The starting design is a 66-residue minibinder that rests its first helix against a helical surface of the HTH-type transcriptional repressor ComR, with further contacts from its second helix and its C-terminal end.

Target sequence: MARPRKFDETQAVEAAMRAFWAHGYEATSTEELCAATGIGRSSIYNTFKSKHDLFQKALRHYMDAANARTAELFESGLPVQEKVATLFARIVAEEAEDGIGCLVVNTGVELAPRDPEVAEILRRDYRWRLETLRAAFDKGRRDGDIAAERDPVELAHFVIATVSGMRVAARSGAGRPALEAIAAGALHAL

Starting binder sequence: RRLSDARFRLVLYRALDEYPESDDPDEIADAFRRFGERFGIDPELVADGLERFRRNPEETIRRRRQ

Predicted complex (target, then binder):
């Protein structure tokens, strides 16, 4: 006899993720989570211990999807400048479609200063992104695409900061031309 | 066929993040296998990544957690 999936747990986490992404952690009520997931209040808390635990799963679900796409891009044989340009172009396209920003950036602003568990999740995610970009810039330097005197760690931090700034600008109403201008300026600085 | 460094790091960091207090290589290897599958990575490449992790698991865990 097949067990009920735990089942719709992945689907529930994804629905919760979209609610938290759209409204933020504090502003998303249990009632809204029930509506988004299609799961009753007691079933939510029988499956997930708390709103906070559900949020952490939602955040990791978002990160897993985003980081898999980034890893696939950075696995390619493209020169590092083209990888970064592709990353920026994806951000421009995503923000043009919905404009709700990045759950990671939004969480960092809302929760990280006062929530050590969430801050640690974000710190580990940042370290992964930093190492991925650092390795790509280091290879770019070995390949002659990046000048020998450039520091791959500094460049990696710069790209991450630029991505975060693009996400914040988009939420503040920056349109495609502004986001493209930010991307162009950042690419010139590489 | 080798698992790319980018995908190896993706799976490894996710496995370590699942068990942030564990130094048990067997627990981390099991998590690595599960997340490799979840990310849709070819089983042959996941096995390559596991072999890479198993060559020096204690050092790999230590470096990630510094």
């Amino acid at each position: 006899m097949a067990r009920p999936r735990k089942f719709d747990e992945t689907q529930a986490v994804e629905a919760a993720m979209r609610a938290f992404w759209a409204h933020g952690y504090e502003a998303t009520s249990t009632e809204e989570l029930c509506a988004a997931t299609g799961i009753g209040r007691s079933s939510i808390y029988n499956t997930f211990k708390s709103k906070h635990d559900l949020f952490q799963k939602a955040l990791r679900h978002y990160m897993d999807a985003a980081n898999a796409r980034t890893a696939e891009l950075f696995e390619s044989g493209l020169p590092v400048q083209e990888k970064v340009a592709t990353l920026f172009a994806r951000i421009v396209a995503e923000e043009a479609e919905d404009g709700i920003g990045c759950l990671v950036v939004n969480t960092g602003v809302e929760l990280a200063p006062r929530d050590p568990e969430v801050a640690e999740i974000l710190r580990r995610d940042y370290r992964w992104r930093l190492e991925t970009l650092r390795a790509a810039f280091d290879k770019g330097r070995r390949d002659g695409d990046i000048a020998a005197e450039r520091d791959p760690v500094e460049l990696a931090h710069f790209v991450i900061a630029t991505v975060s700034g693009m996400r914040v600008a988009a939420r503040s109403g920056a349109g495609r031309p502004a986001l493209e201008a930010i991307a162009a300026g950042a690419l010139h600085a590489l | 066929r080798r698992l790319s460094d980018a995908r190896f790091r993706l799976v490894l960091y996710r496995a370590l993040d699942e068990y942030p207090e564990s130094d048990d290589p067997d627990e981390i290897a099991d998590a690595f296998r599960r997340f490799g599958e979840r990310f849709g990575i070819d089983p042959e490449l996941v096995a390559d990544g596991l072999e890479r992790f198993r060559r020096n698991p204690e050092e790999t865990i230590r470096r990630r957690r510094q």

Along binder helix 1, Ala6, Leu10 and Tyr13 cover a patch that includes target Ala71 and Trp128. Salt bridges flank it, joining binder Arg7 to target Glu75, binder Arg14 to target Asp64, and binder Asp17 to target Arg60 and Arg124. From helix 2, binder Phe39 leans on target Asp64 and Ala68.

All structures and binding outcomes here are computational estimates, and none has been measured. Each round mutates the best binder so far, called the reference, and compares the variant with it.

Round 1. What happens when helix 1 receives p.Tyr13Trp and p.Arg14His?

Result: The pair is predicted to be severely damaging. In the reference, binder Tyr13 lies against target Trp128 and binder Arg14 pairs with target Asp64. The variant cannot be placed reliably. Tryptophan may crowd the site, and mostly neutral histidine would probably give up the salt bridge, but either mutation could be responsible.

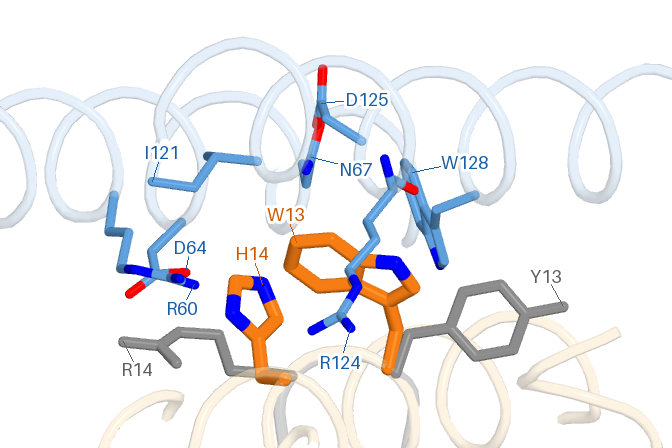
Mutations p.Tyr13Trp and p.Arg14His laid onto the reference pose, with old side chains in gray, new ones in orange and target residues, including Asp64 and Trp128, in blue. Only one of the repeated predictions is pictured each time, with dashes for its possible hydrogen bonds; only those that persist from model to model count as bonds in the text.

Round 2. How does p.Arg38Tyr, in helix 2, affect the design?

Result: Predicted affinity is higher, and this variant becomes the reference. Binder Arg38 has no steady partner on the target, whereas Tyr38 rests against target Asp64 and hydrogen-bonds to it. A fairly rigid ring tipped with a hydroxyl seems to suit this carboxylate better than the long, flexible arginine does.

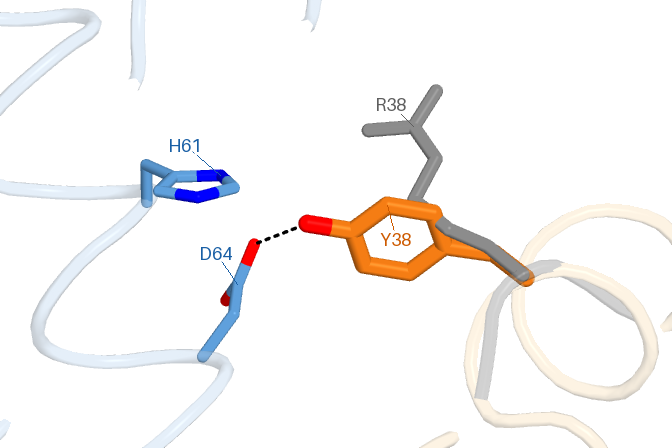
Mutation p.Arg38Tyr beside target His61 and Asp64.

Round 3. What follows from p.Ser4Tyr in the N-terminal loop together with p.Leu10Ser in helix 1?

Result: The modelled interaction gets much weaker, and no dependable pose emerges. In the reference, binder Ser4 hydrogen-bonds to target Glu75, while binder Leu10 nestles among target Asn67, Ala68, Ala71 and Trp128. A small polar serine would probably leave that patch poorly filled, although the bulkier loop residue could also account for the loss.

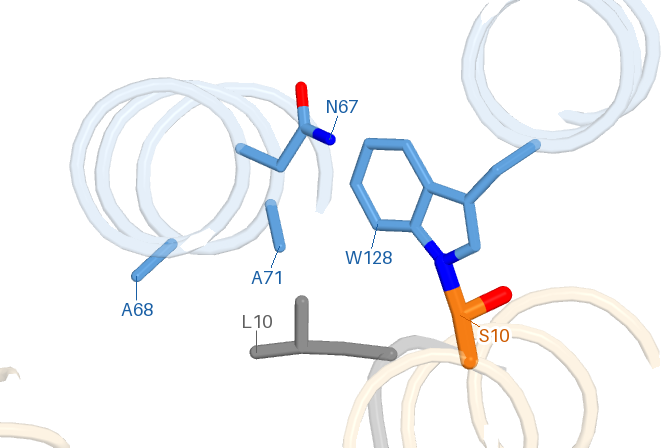
Mutation p.Leu10Ser among target Asn67, Ala68, Ala71 and Trp128.

Round 4. How does the binder fare with p.Phe39Asp in helix 2 and p.Arg65Ala in helix 4?

Result: Predicted affinity is far lower, with no trustworthy placement. Binder Arg65 has no consistent target contact to lose, so suspicion falls on binder Phe39, which covers target Asp64 and Ala68. Aspartate would remove that packing and bring one negative charge close to another.

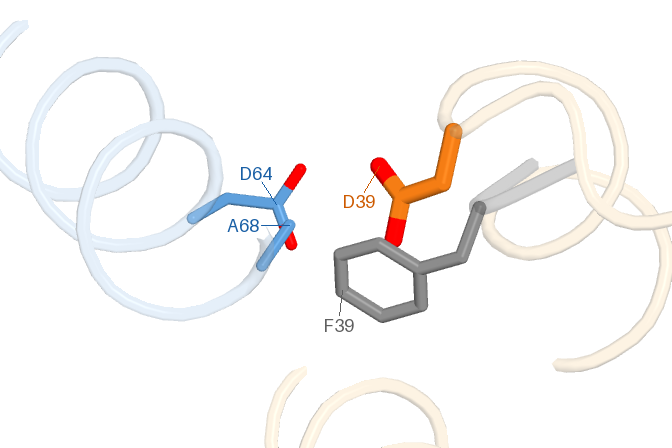
Mutation p.Phe39Asp next to target Asp64 and Ala68.

Round 5. What do p.Arg64Leu in helix 4 and p.Gln66Arg at the C-terminus do?

Result: They are predicted to be tolerated, with essentially no change, and the reference stays. Binder Leu64 keeps the backbone hydrogen bond to target Arg127 and removes a positive charge near it. Binder residue 66 only grazes the target before and after. A salt bridge appears between binder Asp17 and target Arg60, without net benefit.

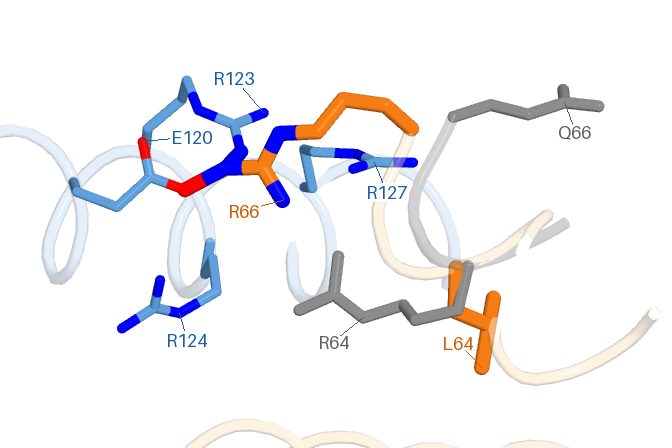
Mutations p.Arg64Leu and p.Gln66Arg near target Arg123, Arg124 and Arg127.

Round 6. What is the effect of p.Ala6Met and p.Asp17Tyr, at opposite ends of helix 1?

Result: This combination is predicted to be highly damaging, and its pose is uncertain. In the reference, binder Ala6 fits against target Ala71 and Phe74, and binder Asp17 forms a salt bridge with target Arg124. Tyrosine cannot supply that charge, and methionine may be too long for its site. The two effects cannot be separated.

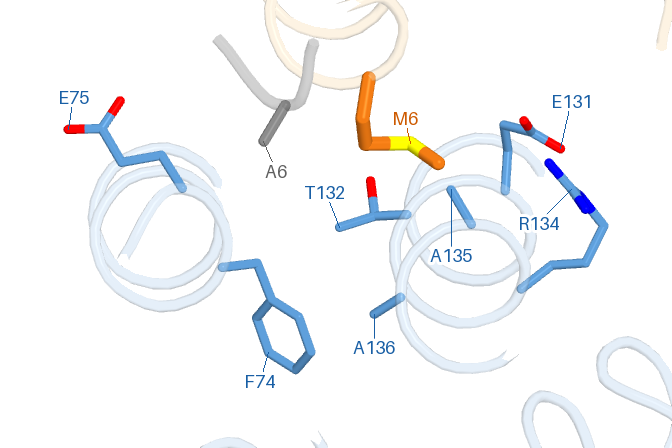
Mutation p.Ala6Met laid onto the reference pose, near target Phe74, Glu75, Glu131 and Thr132.

Round 7. What does p.Ser4Tyr do by itself?

Result: The modelled interaction gets far weaker, with no reliable pose. Binder Ser4 sits close against target Glu75 and hydrogen-bonds to it. Tyrosine also has a hydroxyl, but holds it at the end of a large ring, probably too far out to do the same job. This mutation alone suffices for a large loss, so round 3 says little about binder Leu10.

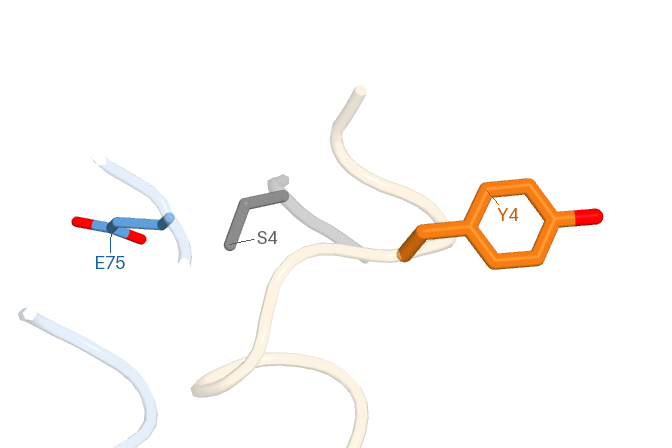
Mutation p.Ser4Tyr laid onto the reference pose beside target Glu75.

Round 8. How do p.Arg7Leu in helix 1 and p.Arg64Phe in helix 4 perform together?

Result: Predicted affinity is much lower. Binder Leu7 still touches target Glu75 but cannot form arginine's salt bridge, and binder Ser4 loses its packing there too. Binder Phe64 only brushes target Arg127, without the earlier backbone hydrogen bond. New contacts from binder Ala6 to target Glu75 and from binder Asp17 to target Arg60 do not compensate. The lost charge pair is a plausible cause.

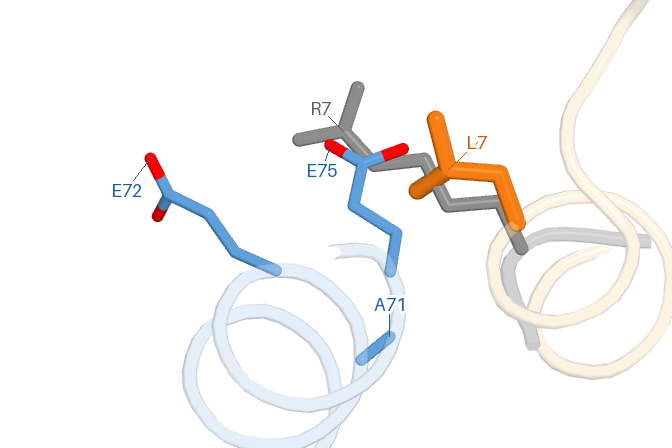
Mutation p.Arg7Leu with target Ala71, Glu72 and Glu75.

Round 9. What comes of placing p.Arg9Trp and p.Asp17Asn in helix 1?

Result: The mutations are predicted to be very damaging, leaving the binder without a convincing pose. In the reference, binder Arg9 lies against target Glu131, and binder Asp17 pairs with target Arg124. Each mutation removes a charge that complements its target neighbour, and tryptophan adds bulk, so both may contribute.

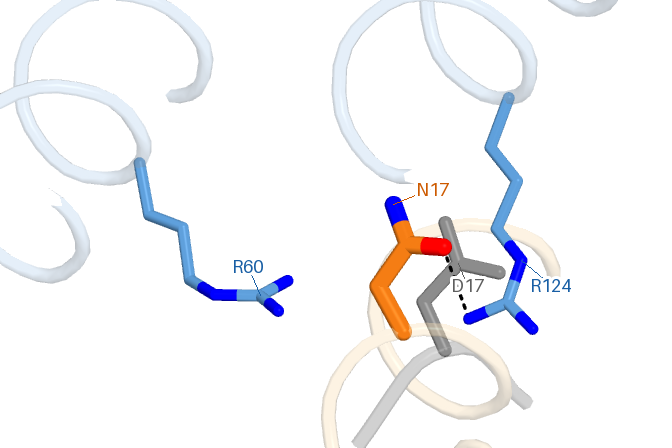
Mutation p.Asp17Asn facing target Arg60 and Arg124.

Round 10. How does the design respond to p.Arg14Lys in helix 1 and p.Tyr38His in helix 2?

Result: The modelled interaction gets much weaker. Binder Lys14 retains the salt bridge to target Asp64, and binder His38 retains the hydrogen bond, but neither packs against that residue as its predecessor does. Close fit may matter alongside polar pairing, though these modest contact changes do not fully explain so large a drop.

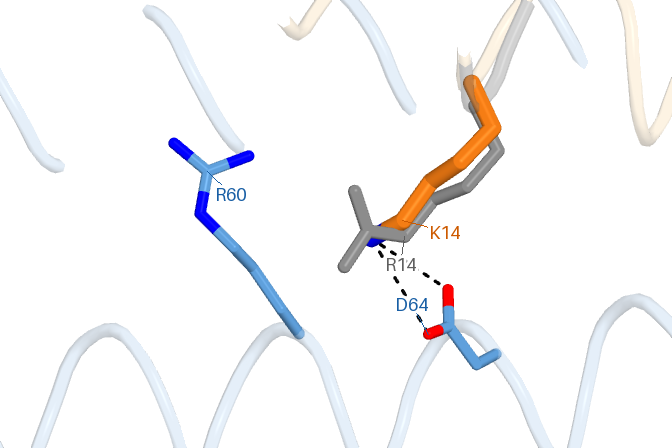
Mutation p.Arg14Lys beside target Arg60 and Asp64.

Round 11. What happens with p.Phe39Arg in helix 2 and p.Arg64Asp in helix 4?

Result: Predicted affinity is lower. The binder's new Asp64 gains a salt bridge to target Arg124, and binder Arg39 hydrogen-bonds to the backbone of the target's Asp64. However, binder residues 10 and 39 both lose contact with target Ala68, and binder Tyr38 loses its hydrogen bond. These losses appear to outweigh the added contacts.

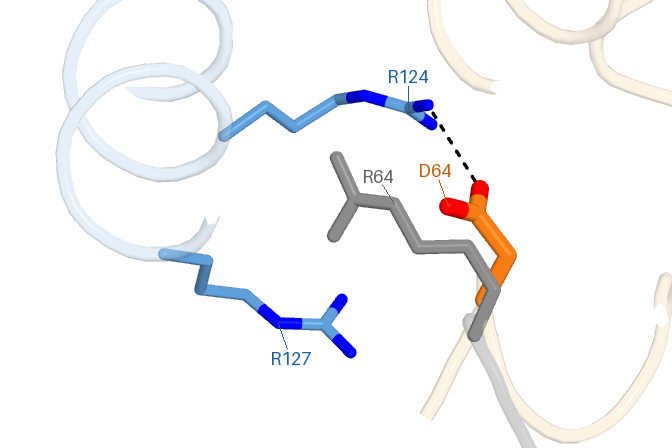
Binder mutation p.Arg64Asp near target Arg124 and Arg127.

Round 12. What do p.Ala6Lys and p.Asp17Glu do to helix 1's interaction?

Result: They are predicted to be strongly damaging, and the variant has no credible placement. Lysine would put a long, charged side chain where binder Ala6 meets nonpolar target Ala71 and Phe74. Glutamate preserves the charge of binder Asp17, but its extra length might disturb the pairing with target Arg124.

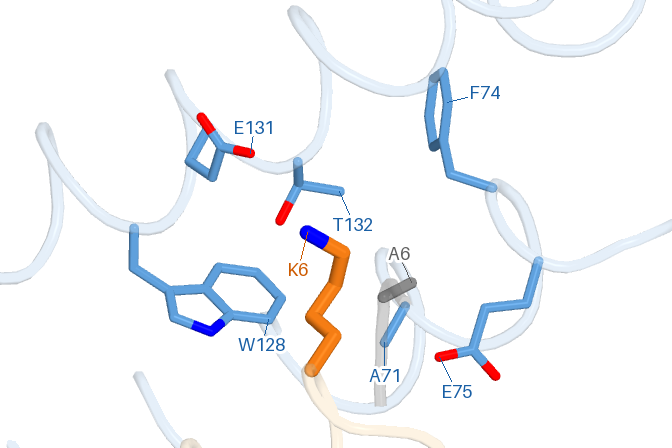
Mutation p.Ala6Lys amid target Ala71, Phe74, Glu75 and Trp128.

Round 13. How do p.Arg9Leu and p.Tyr13Thr, a turn apart in helix 1, compare with the reference?

Result: Predicted affinity is far lower, and the pose is unresolved. Leucine removes the positive charge of binder Arg9 beside target Glu131, while threonine removes the ring that binder Tyr13 sets against target Trp128. Threonine is also a relatively poor helix former. Any of these could play a part.

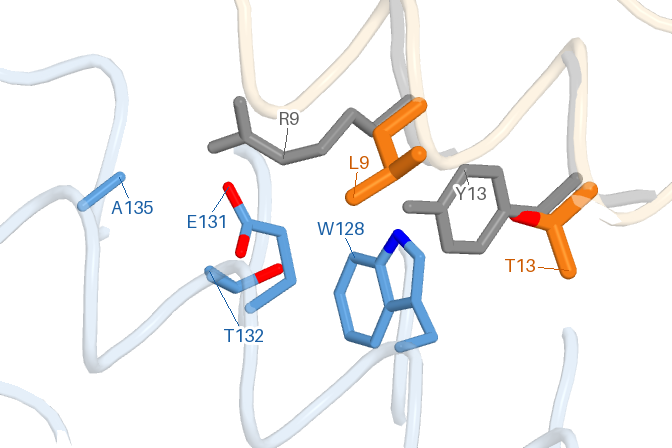
Mutations p.Arg9Leu and p.Tyr13Thr with target Trp128, Glu131 and Thr132.

Round 14. What is the outcome of p.Pro20Asn, in the loop after helix 1, with p.Phe39Asn in helix 2?

Result: The modelled interaction gets far weaker, without a reliable pose. Binder Pro20 only skims target Arg124, though it may stiffen the loop. Asparagine probably cannot cover target Asp64 and Ala68 as binder Phe39 does. Like rounds 4 and 11, this suggests a need for the ring, but each includes a second mutation.

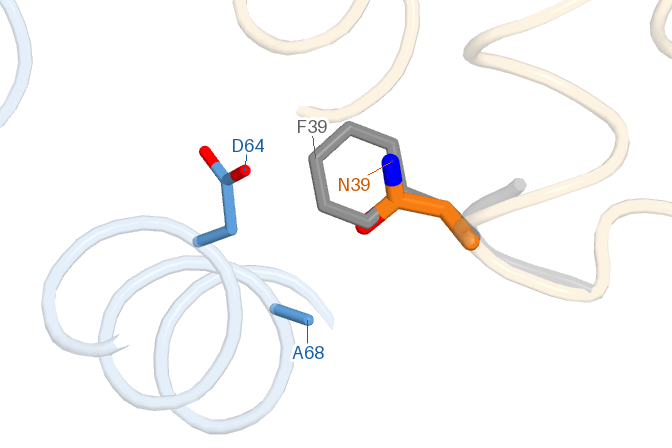
Mutation p.Phe39Asn beside target Asp64 and Ala68.

Round 15. What follows from p.Ala6Ile in helix 1 combined with p.Arg64Phe in helix 4?

Result: The pair is predicted to be advantageous, and both mutations enter the reference. Binder Ile6 keeps alanine's contacts with target Ala71 and Phe74 and also reaches target Glu75, Trp128 and Thr132, while binder Leu10 loses touch with target Ala68. Binder Phe64 keeps the backbone hydrogen bond to target Arg127 without placing a like charge beside it. Fuller nonpolar packing and reduced repulsion may both help.

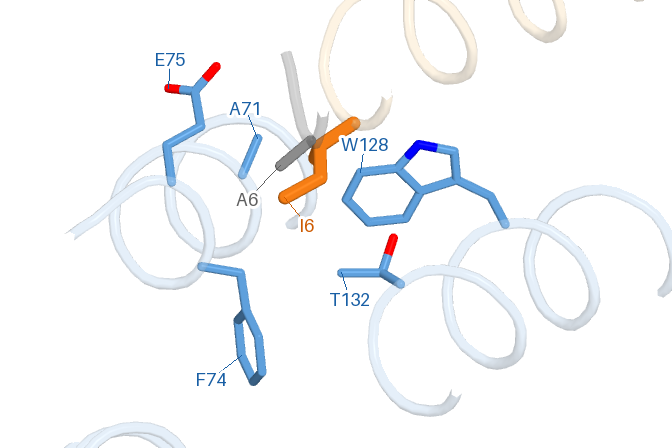
Mutation p.Ala6Ile among target Ala71, Phe74, Glu75, Trp128 and Thr132.

Round 16. How does the binder fare with p.Tyr13His in helix 1 and p.Gln66Glu at the C-terminus?

Result: The modelled interaction gets stronger, and both mutations are carried forward. Binder His13 stays against target Arg124 and Trp128 but gives up tyrosine's contact with target Arg127. Binder Glu66 keeps a backbone hydrogen bond to target Arg127 and loses one to target Arg123, while binder Ile6 parts from target Trp128. The contacts do not explain the gain, though glutamate may suit this arginine-rich surface.

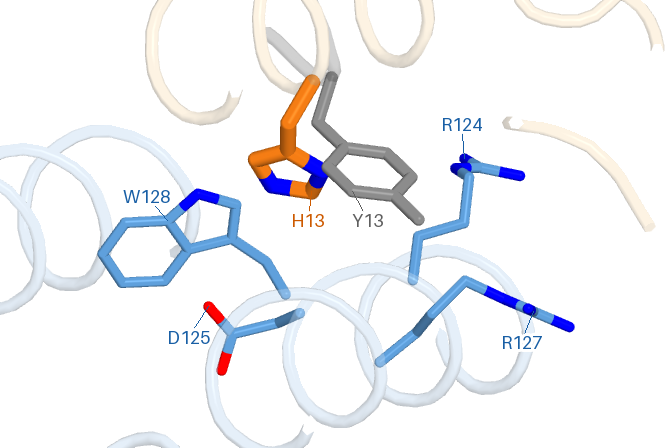
Mutation p.Tyr13His with target Arg124, Asp125, Arg127 and Trp128.

Round 17. What happens when p.Ser4Tyr in the loop accompanies p.His13Tyr in helix 1?

Result: Predicted affinity is much lower. Binder Tyr4 hardly reaches target Glu75 and lacks serine's hydrogen bond. Binder Tyr13 meets target Arg124 and Trp128 as histidine does, while binder Tyr38 loses its hydrogen bond to target Asp64. Given round 7, the loop mutation is the likelier main cause.

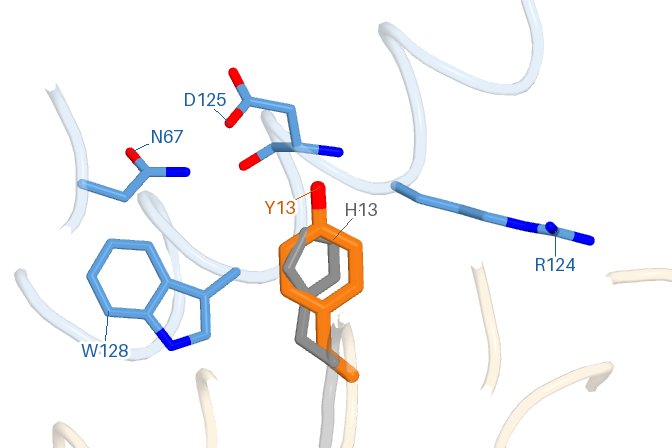
Mutation p.His13Tyr near target Asn67, Arg124, Asp125 and Trp128.

Round 18. What is the effect of p.Arg7Ala and p.Asp17Leu, both in helix 1?

Result: Together they are predicted to be damaging, and the reference stays. Binder Ala7 loses the salt bridge to target Glu75 and scarcely contacts it. Binder Leu17 lies against target Arg60, Ile121 and Arg124, but cannot form aspartate's salt bridges to the two arginines. Nonpolar packing seems an incomplete substitute for these charge pairs.

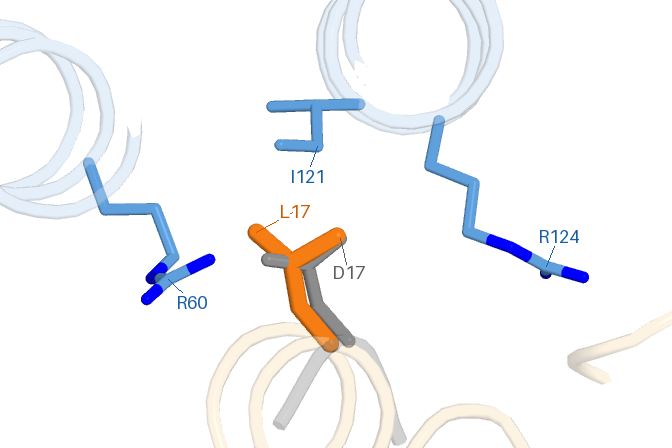
Mutation p.Asp17Leu among target Arg60, Ile121 and Arg124.

The best design overall is the round 16 variant, which carries p.Ala6Ile, p.Tyr13His, p.Arg38Tyr, p.Arg64Phe and p.Gln66Glu. Its predicted affinity is far higher than that of the start, and its interface is modelled with confidence.

Final binder sequence: RRLSDIRFRLVLHRALDEYPESDDPDEIADAFRRFGEYFGIDPELVADGLERFRRNPEETIRRFRE

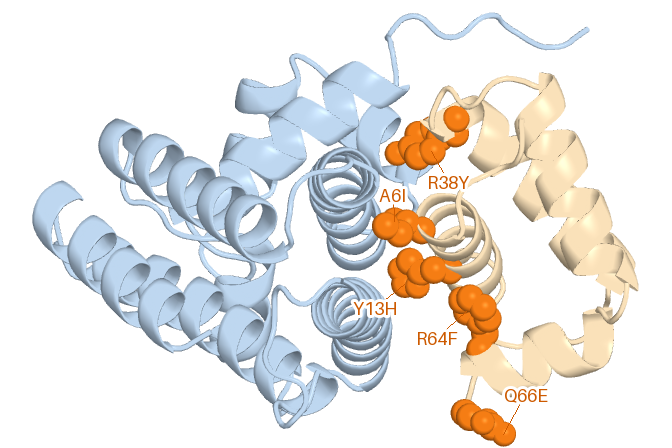
The whole final complex, with the target in pale blue, the binder in pale orange and the side chains that differ from the start as orange spheres.

Against this target, the predictions favor a closely packed helix 1 face bordered by complementary charges. At its centre, binder Ile6 meets target Ala71 and Phe74, binder Leu10 meets target Asn67 and Trp128, and a ring at binder position 13, histidine in the best design, meets target Arg124 and Trp128. Around these, the models prefer a small hydrogen-bonding Ser4 and a positive Arg7 on the binder facing target Glu75, binder Arg9 beside target Glu131, and binder Asp17 between target Arg60 and Arg124.

Target Asp64 is best served in the models by three binder residues: Arg14 for a salt bridge, Tyr38 for a hydrogen bond and Phe39 for aromatic cover. The binder's C-terminal end seems more permissive, with an uncharged residue 64 and an acidic residue 66 in the best design.

The predictions argue against tyrosine at binder position 4, polar replacements for binder Phe39, and removing the salt bridges of helix 1. Only p.Arg38Tyr and p.Ser4Tyr are tested alone, so the other preferences are inferences from paired mutations and modelled contacts.